# Designing a minibinder against a GNAT family N-acetyltransferase

The target was a GNAT family N-acetyltransferase from Maritimibacter.

Target sequence: MRALRRLVRRGRVRVARRGPRVVGFIAVADGEVHGLYLEPGVRGRGVGHCLIADAQARADRLGLWAHAANHRARRFYAANGFRPTAIGDGNDERLTELRFEWERA

Starting minibinder sequence: MTRKVFIEAYSGEEEIAFFIELSESDYDFIMNFDVKKASKEDLKRYGEVHEIIMLKIWKKLTGKEPPEPVR

In silico complex, binder last:
């Protein structure tokens, strides 16, 4: 299920900063993570974890789609308590997406 | 020709709201998107518009060209 129109209508963006600089953001709408972006120089410093943890503090459940070929993202979400729950609807093997879900305990 | 999309962004409790612009064609496409009826070409375009939105948000927030996504 694609929910991009929900982001456009009522999504929320939360940012991470170092001083006055925005170095990353997460975009969430109705429990769907639409994007998580980090400045290359801050990757591996816990900024992504902080952004996802902030989203987790504000919701009981979160979900997202990640490309099956994006192994870095898959490892990141697994390390942050997300579990794969479905394979995407695409019939093209090169466009396969995996559903990741997280629920508050 | 373009539609303004309001983005609420937050740094802690500070709001840094702004607009991004999306072509009217892309805006109408995502607002009427139905995954059950989508062709392979529609799915590809949906992903492209998704990326355009993310990149415009990044550029508004940082003034810089976008990095590769984590997702």
């Amino acid at each position: 299920m694609r929910a991009l129109r929900r982001l456009v209508r009522r999504g929320r963006v939360r940012v991470a900063r170092r001083g006055p600089r925005v170095v990353g953001f997460i975009a969430v709408a109705d429990g769907e993570v639409h994007g998580l972006y980090l400045e290359p120089g801050v990757r591996g410093r816990g900024v992504g974890h902080c952004l996802i943890a902030d989203a987790q503090a504000r919701a009981d459940r979160l979900g997202l789609w990640a490309h099956a070929a994006n192994h870095r993202a898959r490892r990141f979400y697994a390390a942050n308590g997300f579990r794969p729950t479905a394979i995407g609807d695409g019939n093209d093997e090169r466009l396969t997406e995996l559903r990741f879900e997280w629920e508050r305990a | 020709m373009t539609r303004k999309v309001f983005i609420e962004a937050y740094s802690g409790e500070e709001e840094i709201a702004f607009f991004i612009e999306l072509s009217e064609s892309d805006y109408d496409f995502i607002m009427n998107f139905d995954v059950k009826k989508a062709s392979k070409e529609d799915l590809k375009r949906y992903g492209e518009v998704h990326e355009i939105i993310m990149l415009k948000i990044w550029k508004k927030l940082t003034g810089k060209e976008p990095p590769e996504p984590v997702r």

Every structure and every effect described here, whether a gain, a loss or no change, was computed rather than measured.

## Step 1: Y10F

Tyr10, in the binder's first strand, lay against target Arg12 and Arg14 and formed backbone hydrogen bonds with target Val13 and Val15. Replacing it with phenylalanine was predicted to be neutral, and the starting design remained the reference, the best design so far.

Phe10 kept all of these contacts. The tyrosine hydroxyl therefore seemed dispensable, since either ring can rest against an arginine and the strand pairing uses only backbone atoms.

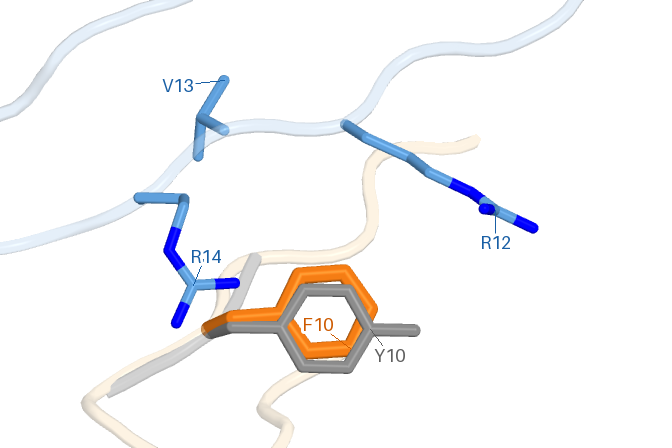
Y10F near target Arg12, Val13 and Arg14, with the old side chain in gray, the new one in orange and the target's residues in blue. Dashes in these pictures mark polar contacts in a single prediction; some don't hold up in repeat predictions, and the text doesn't count them.

## Step 2: H50N

In the binder's second helix, His50 touched target Leu4 and hydrogen-bonded to the backbone of target His34. Asparagine here was predicted to strengthen binding, and H50N was carried forward in the new reference.

Asn50 preserved both interactions, nestled against His34 and added a hydrogen bond to its side chain. A compact amide, able to donate and accept hydrogen bonds, probably suited this spot better than a ring. The binder's first strand also adjusted, with Ile7 and Glu8 picking up target Gly11 while Ala9 loosened from target Val13.

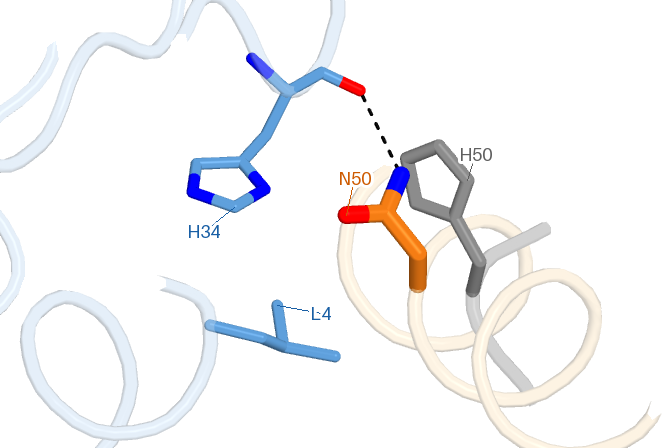
H50N with target Leu4 and His34.

## Step 3: V5L

Val5, early in the binder's first strand, rested on Val8 of a target helix. Lengthening it to leucine was predicted to be deleterious, so the reference kept valine.

Leu5 still reached Val8, but binder Ile7 lost target Gly11 and Val13, and binder Glu8 lost its backbone hydrogen bond to Gly11. The larger side chain may have nudged this end of the strand away. A new salt bridge between binder Glu14 and target Arg17 apparently did not compensate.

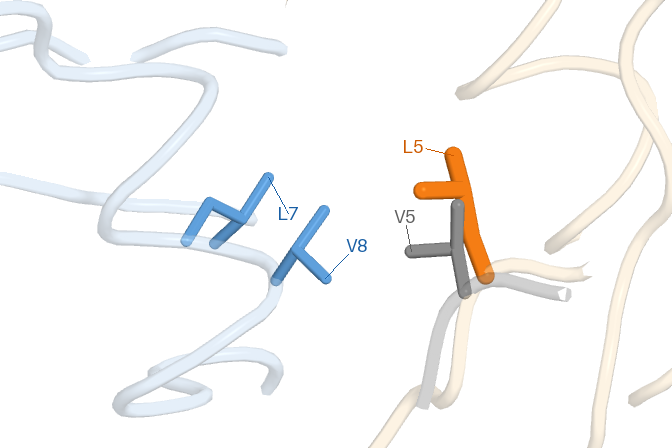
V5L with target Leu7 and Val8.

## Step 4: P66N

Pro66, in the tail after the binder's second helix, had no consistent contact with the target. The mutation to asparagine was predicted to be beneficial, and the reference from here on carried H50N+P66N.

Asn66 itself only grazed target Pro40, but the tail beyond it engaged more closely. Binder Glu68 gained a backbone hydrogen bond with target Leu38 and a salt bridge with target Arg43, and binder Val70 reached target Ala73. Proline restricts the backbone, so removing it may have let the tail settle, outweighing the loss of some contacts with target Tyr37 and Glu39.

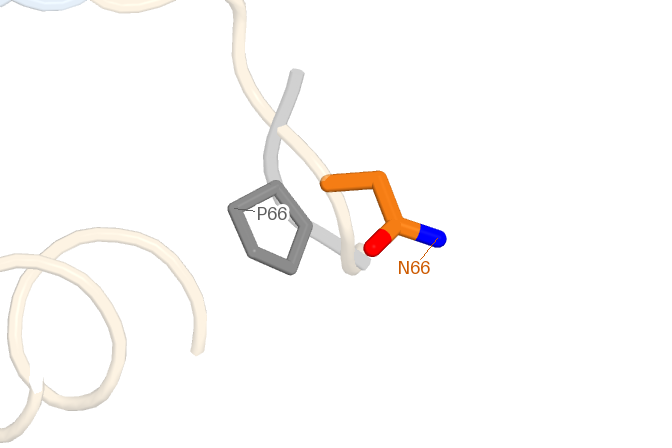
Close-up of P66N, with no target residue near enough to be drawn.

## Step 5: A9N

Ala9 of the binder's first strand made only glancing contact with target Val13 and Val15. With asparagine in its place, binding was predicted to weaken sharply, and the mutation was discarded.

Asn9 pressed against Val15, while binder Ile7 lost target Gly11 and binder Gly12 lost its backbone hydrogen bond to target Arg14. The valines offer an amide no polar side-chain partner, and asparagine is generally a poor strand former. Either could have disturbed the pairing of the strands.

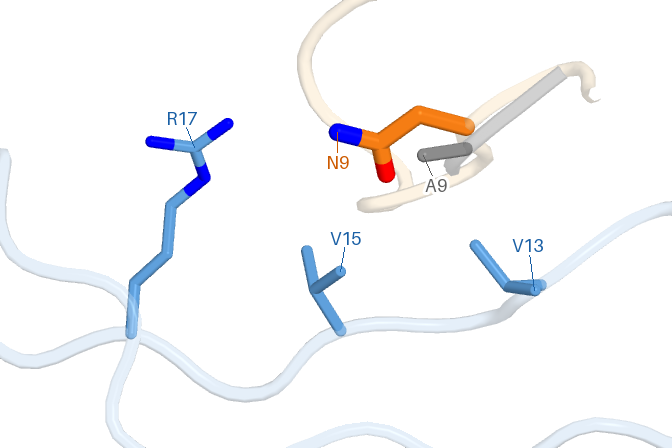
A9N with target Val13, Val15 and Arg17.

## Step 6: I30W

From the binder's first helix, Ile30 leaned on target Leu4 and Arg5. Tryptophan was predicted to weaken binding and was not adopted.

Despite its size, Trp30 found no lasting contact with the target. Binder Val5 also lost target Val8, and binder Ile7 and Glu8 lost target Gly11. The rigid indole probably could not fit where isoleucine had, and unsettled its surroundings.

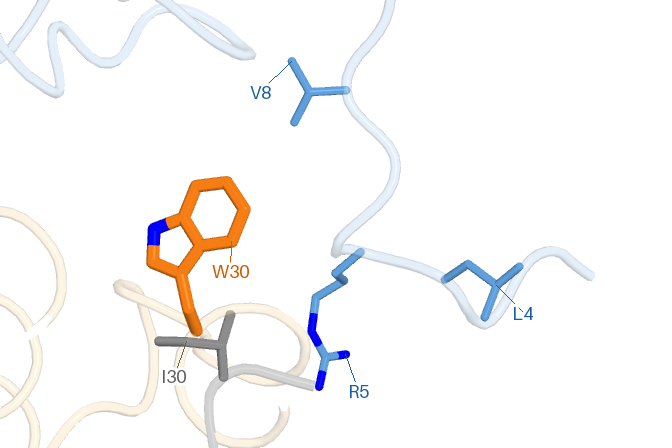
I30W with target Leu4, Arg5 and Val8.

## Step 7: V5W

This mutation put tryptophan in place of binder Val5, the strand residue touching target Val8. The effect was predicted to be deleterious, leaving the reference unchanged.

Trp5 maintained contact with Val8, but the binder's first helix suffered: Tyr27 lost target Val8, and Ile30 lost target Leu4 and Arg5. Together with V5L, this suggested a tight space where extra bulk displaces neighbouring contacts.

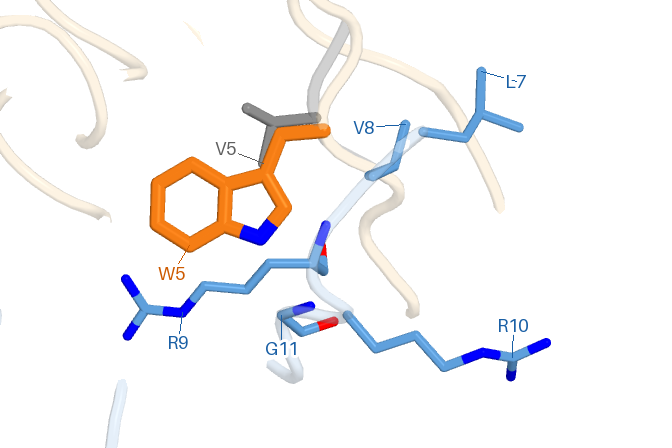
V5W with target Leu7, Val8, Arg9, Arg10 and Gly11.

## Step 8: E8Q

Binder Glu8 paired its backbone with target Gly11 and Val13, and its side chain formed a salt bridge with target Arg12. Removing the charge with glutamine was predicted to make little difference, so glutamate stayed.

Gln8 retained the backbone hydrogen bonds without the salt bridge. The ion pair was evidently worth little, perhaps because water competes well for charges on a protein's surface.

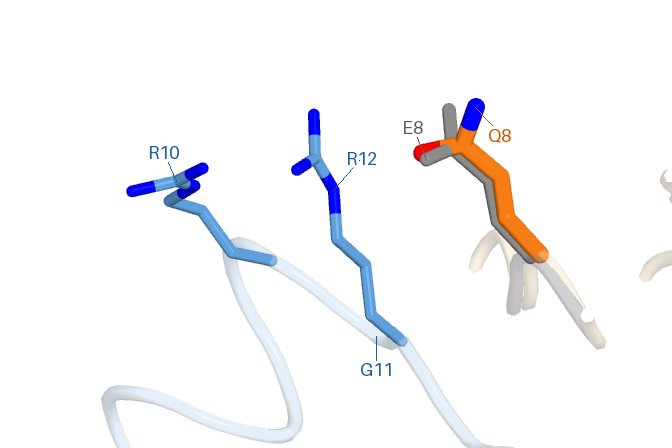
E8Q with target Arg10, Gly11 and Arg12.

## Step 9: I57R

Ile57, in the binder's second helix, sat against target Val13 and Phe25. Arginine was predicted to be strongly deleterious and was rejected.

The variant could not be placed reliably on the target, so there were no new contacts to interpret. The likely problem was a long, charged side chain entering a hydrophobic patch, where it would have to shed water without gaining a countercharge.

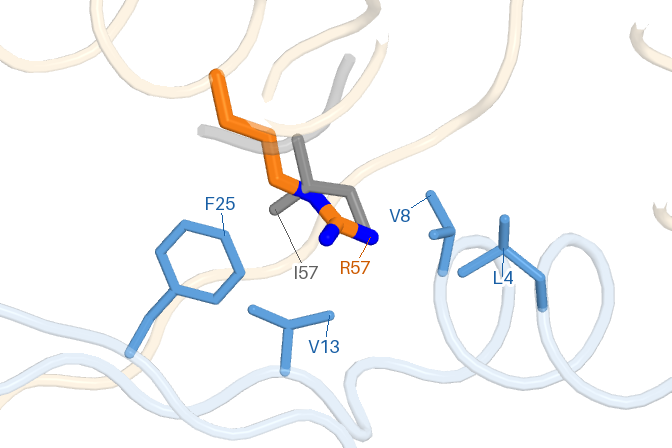
I57R with target Leu4, Val8, Val13 and Phe25.

## Step 10: R71I

The binder's last residue, Arg71, touched target Ala66 and made a backbone hydrogen bond to target Asn70. A change to isoleucine was predicted to weaken binding, and the reference retained arginine.

Ile71 kept the hydrogen bond but traded Ala66 for target Val33, Gly35 and Tyr77. Meanwhile binder Val70 lost its contact with target Ala73 and its backbone hydrogen bond to Tyr77. The new hydrophobic side chain may have found its place at the expense of a well-seated neighbour.

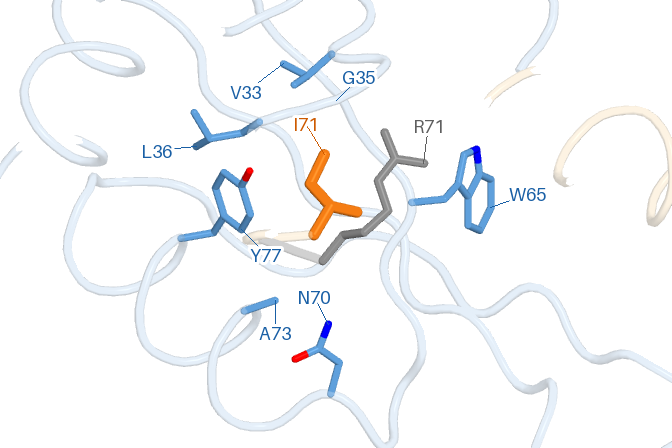
R71I with target Val33, Gly35, Leu36, Trp65, Asn70, Ala73 and Tyr77.

## Step 11: P67W

Pro67 in the binder's tail lay against target Tyr37. Exchanging it for tryptophan was predicted to be deleterious, and proline was kept.

Trp67 still touched Tyr37, and new interactions appeared, including a salt bridge from binder Glu68 to target Arg72, while binder Met54 lost target Gly35. These contacts did not clearly explain the result. Unlike its neighbour at position 66, this proline may have held the tail in a useful shape.

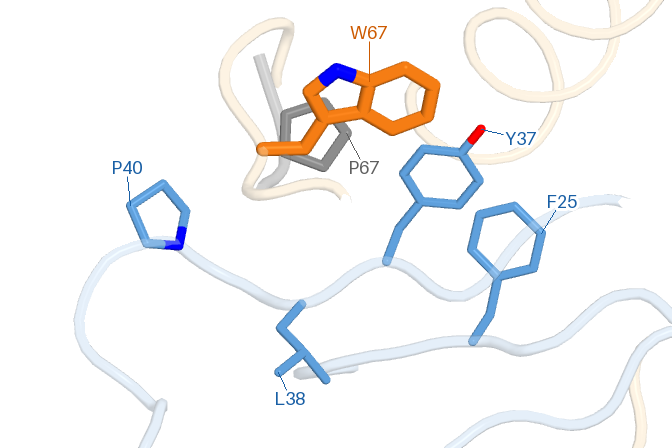
P67W with target Phe25, Tyr37, Leu38 and Pro40.

## Step 12: W58P

Trp58 of the binder's second helix spread across target Val23, Gly24, Phe25, Leu38 and Glu39. Proline was predicted to weaken binding severely and was not carried forward.

No dependable model of the complex emerged. Proline removed a broad aromatic surface, and it also lacks the backbone NH needed in the middle of a helix. This mutation could not separate lost packing from a damaged helix.

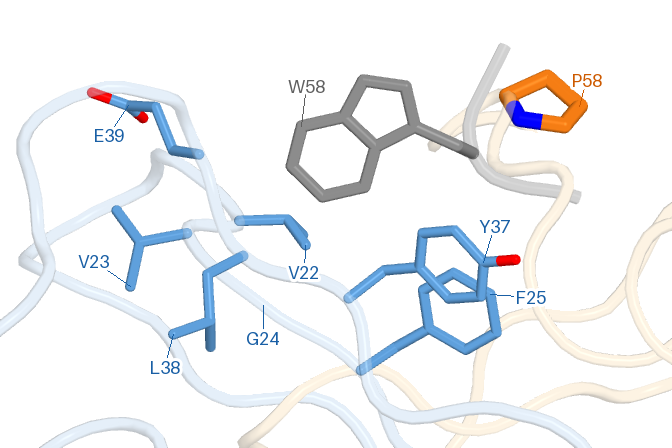
W58P overlaid on the reference pose, with target Val22, Val23, Gly24, Phe25, Tyr37, Leu38 and Glu39.

## Step 13: M54G

A turn earlier in the same helix, binder Met54 contacted target Phe25, Ala27, His34, Gly35 and Tyr37. Glycine was predicted to be highly deleterious, so methionine remained.

Gly54 only brushed Phe25 and Tyr37, and the binder's first strand lost contacts with target Gly11 and Arg12. Deleting the flexible, nonpolar side chain probably left a cavity, and glycine may also have loosened the helix.

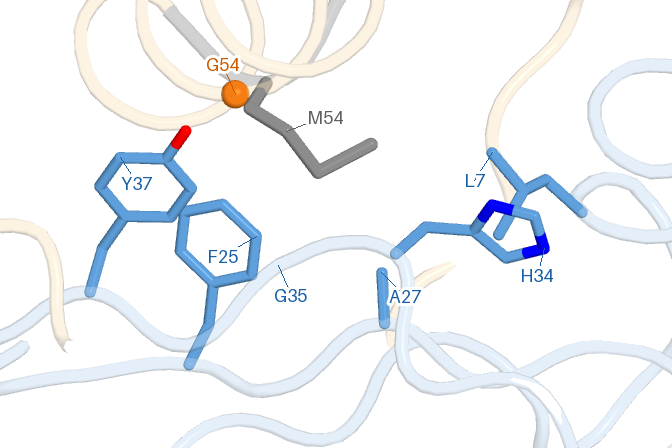
M54G with target Leu7, Phe25, Ala27, His34, Gly35 and Tyr37.

## Step 14: T62Q

Thr62, at the end of the binder's second helix, touched target Val22. Glutamine here was predicted to weaken binding, and the reference stood.

Gln62 kept that contact and added hydrogen bonds to the Val22 backbone and to target Glu39, while distant binder Val35 lost target Met1. The contacts offered no clear explanation, although fixing a long, flexible side chain in place can cost as much as its hydrogen bonds return.

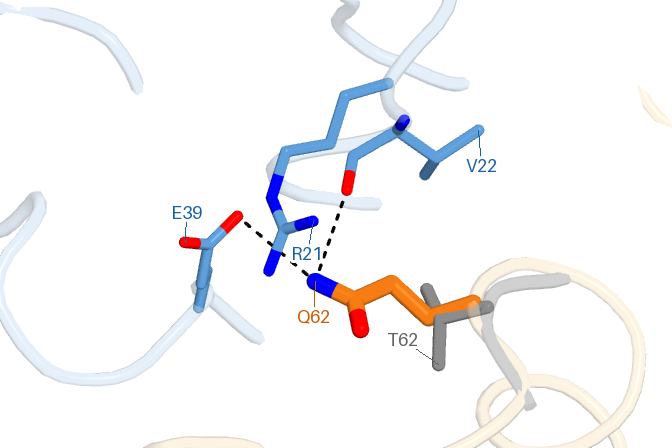
T62Q with target Arg21, Val22 and Glu39.

## Step 15: L61K

Leu61, also in the binder's second helix, nestled among target Val15, Val22 and Phe25. The lysine variant was predicted to bind much more weakly and was set aside.

Its position on the target was too uncertain to assign contacts. As with I57R, the likely cause was a positive charge on a nonpolar surface, and nearby target Arg17 may have added repulsion.

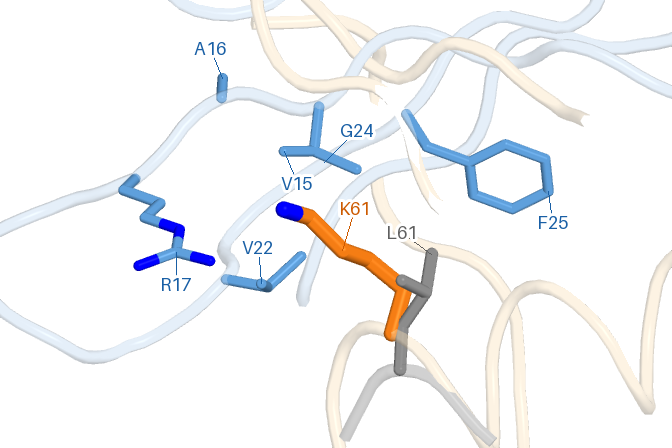
L61K overlaid on the reference pose, with target Val15, Ala16, Arg17, Val22, Gly24 and Phe25.

## Step 16: T62S

Binder Thr62, which touched target Val22, was shortened to serine. This was predicted to be neutral, and the reference kept threonine.

Ser62 made no persistent target contact. Binder Lys64 regained a salt bridge with target Glu39, while binder Trp58 lost target Leu38. The Val22 contact thus seemed dispensable, and the position appeared to tolerate a small side chain better than the longer glutamine.

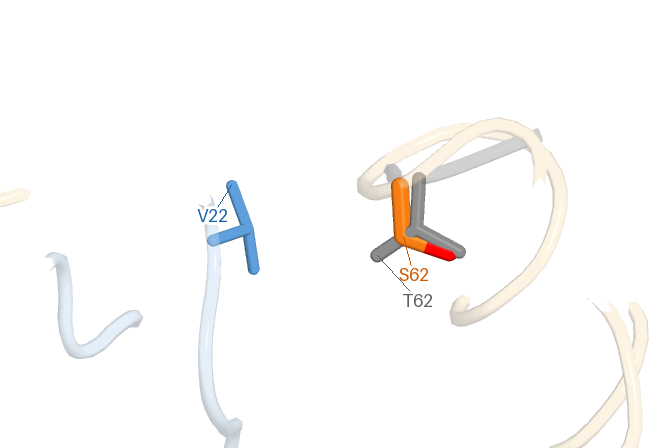
T62S with target Val22.

## The best design

The best design carried H50N+P66N. It was predicted to bind far more strongly than the starting design, and its interface was modelled with confidence.

Final sequence: MTRKVFIEAYSGEEEIAFFIELSESDYDFIMNFDVKKASKEDLKRYGEVNEIIMLKIWKKLTGKENPEPVR

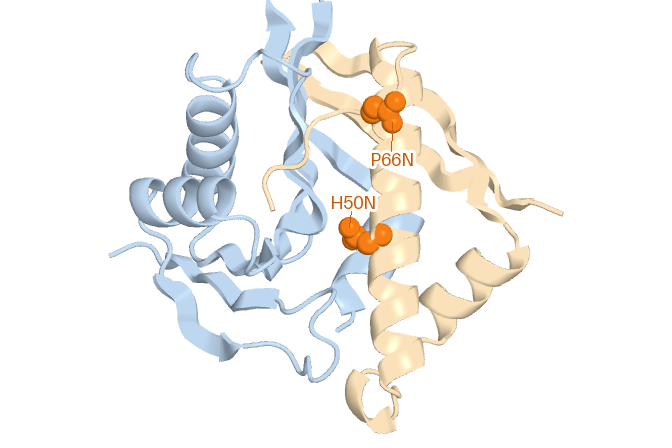
The final complex, with the target in pale blue, the binder in pale orange and the side chains that differ from the start as orange spheres.

## What this target wants from a binder

The predictions favored a hydrophobic helix face, with binder Met54, Ile57, Trp58 and Leu61 covering target Phe25 and its surroundings. Charge at 57 or 61, glycine at 54 and proline at 58 were all strongly disfavored. Beside this patch, asparagine at binder position 50 was preferred to histidine for hydrogen bonding with target His34.

They also favored backbone pairing of binder residues 8 and 10 with target Gly11, Val13 and Val15. Neither the charge of binder Glu8 nor the hydroxyl of binder Tyr10 seemed necessary, but alanine at 9 fared far better than asparagine. Against the target helix bearing Leu4 and Val8, compact branched side chains, binder Val5 and Ile30, did better than bulkier ones.

Finally, the predictions favored a tail lying along target Leu36 to Leu38, held by binder Glu68 and Val70, with asparagine at 66, proline at 67 and arginine at 71. Just before it, position 62 suited small threonine or serine. Bulk or extra contacts added at the edges, as with P67W, R71I and T62Q, were predicted to cost more than they gained.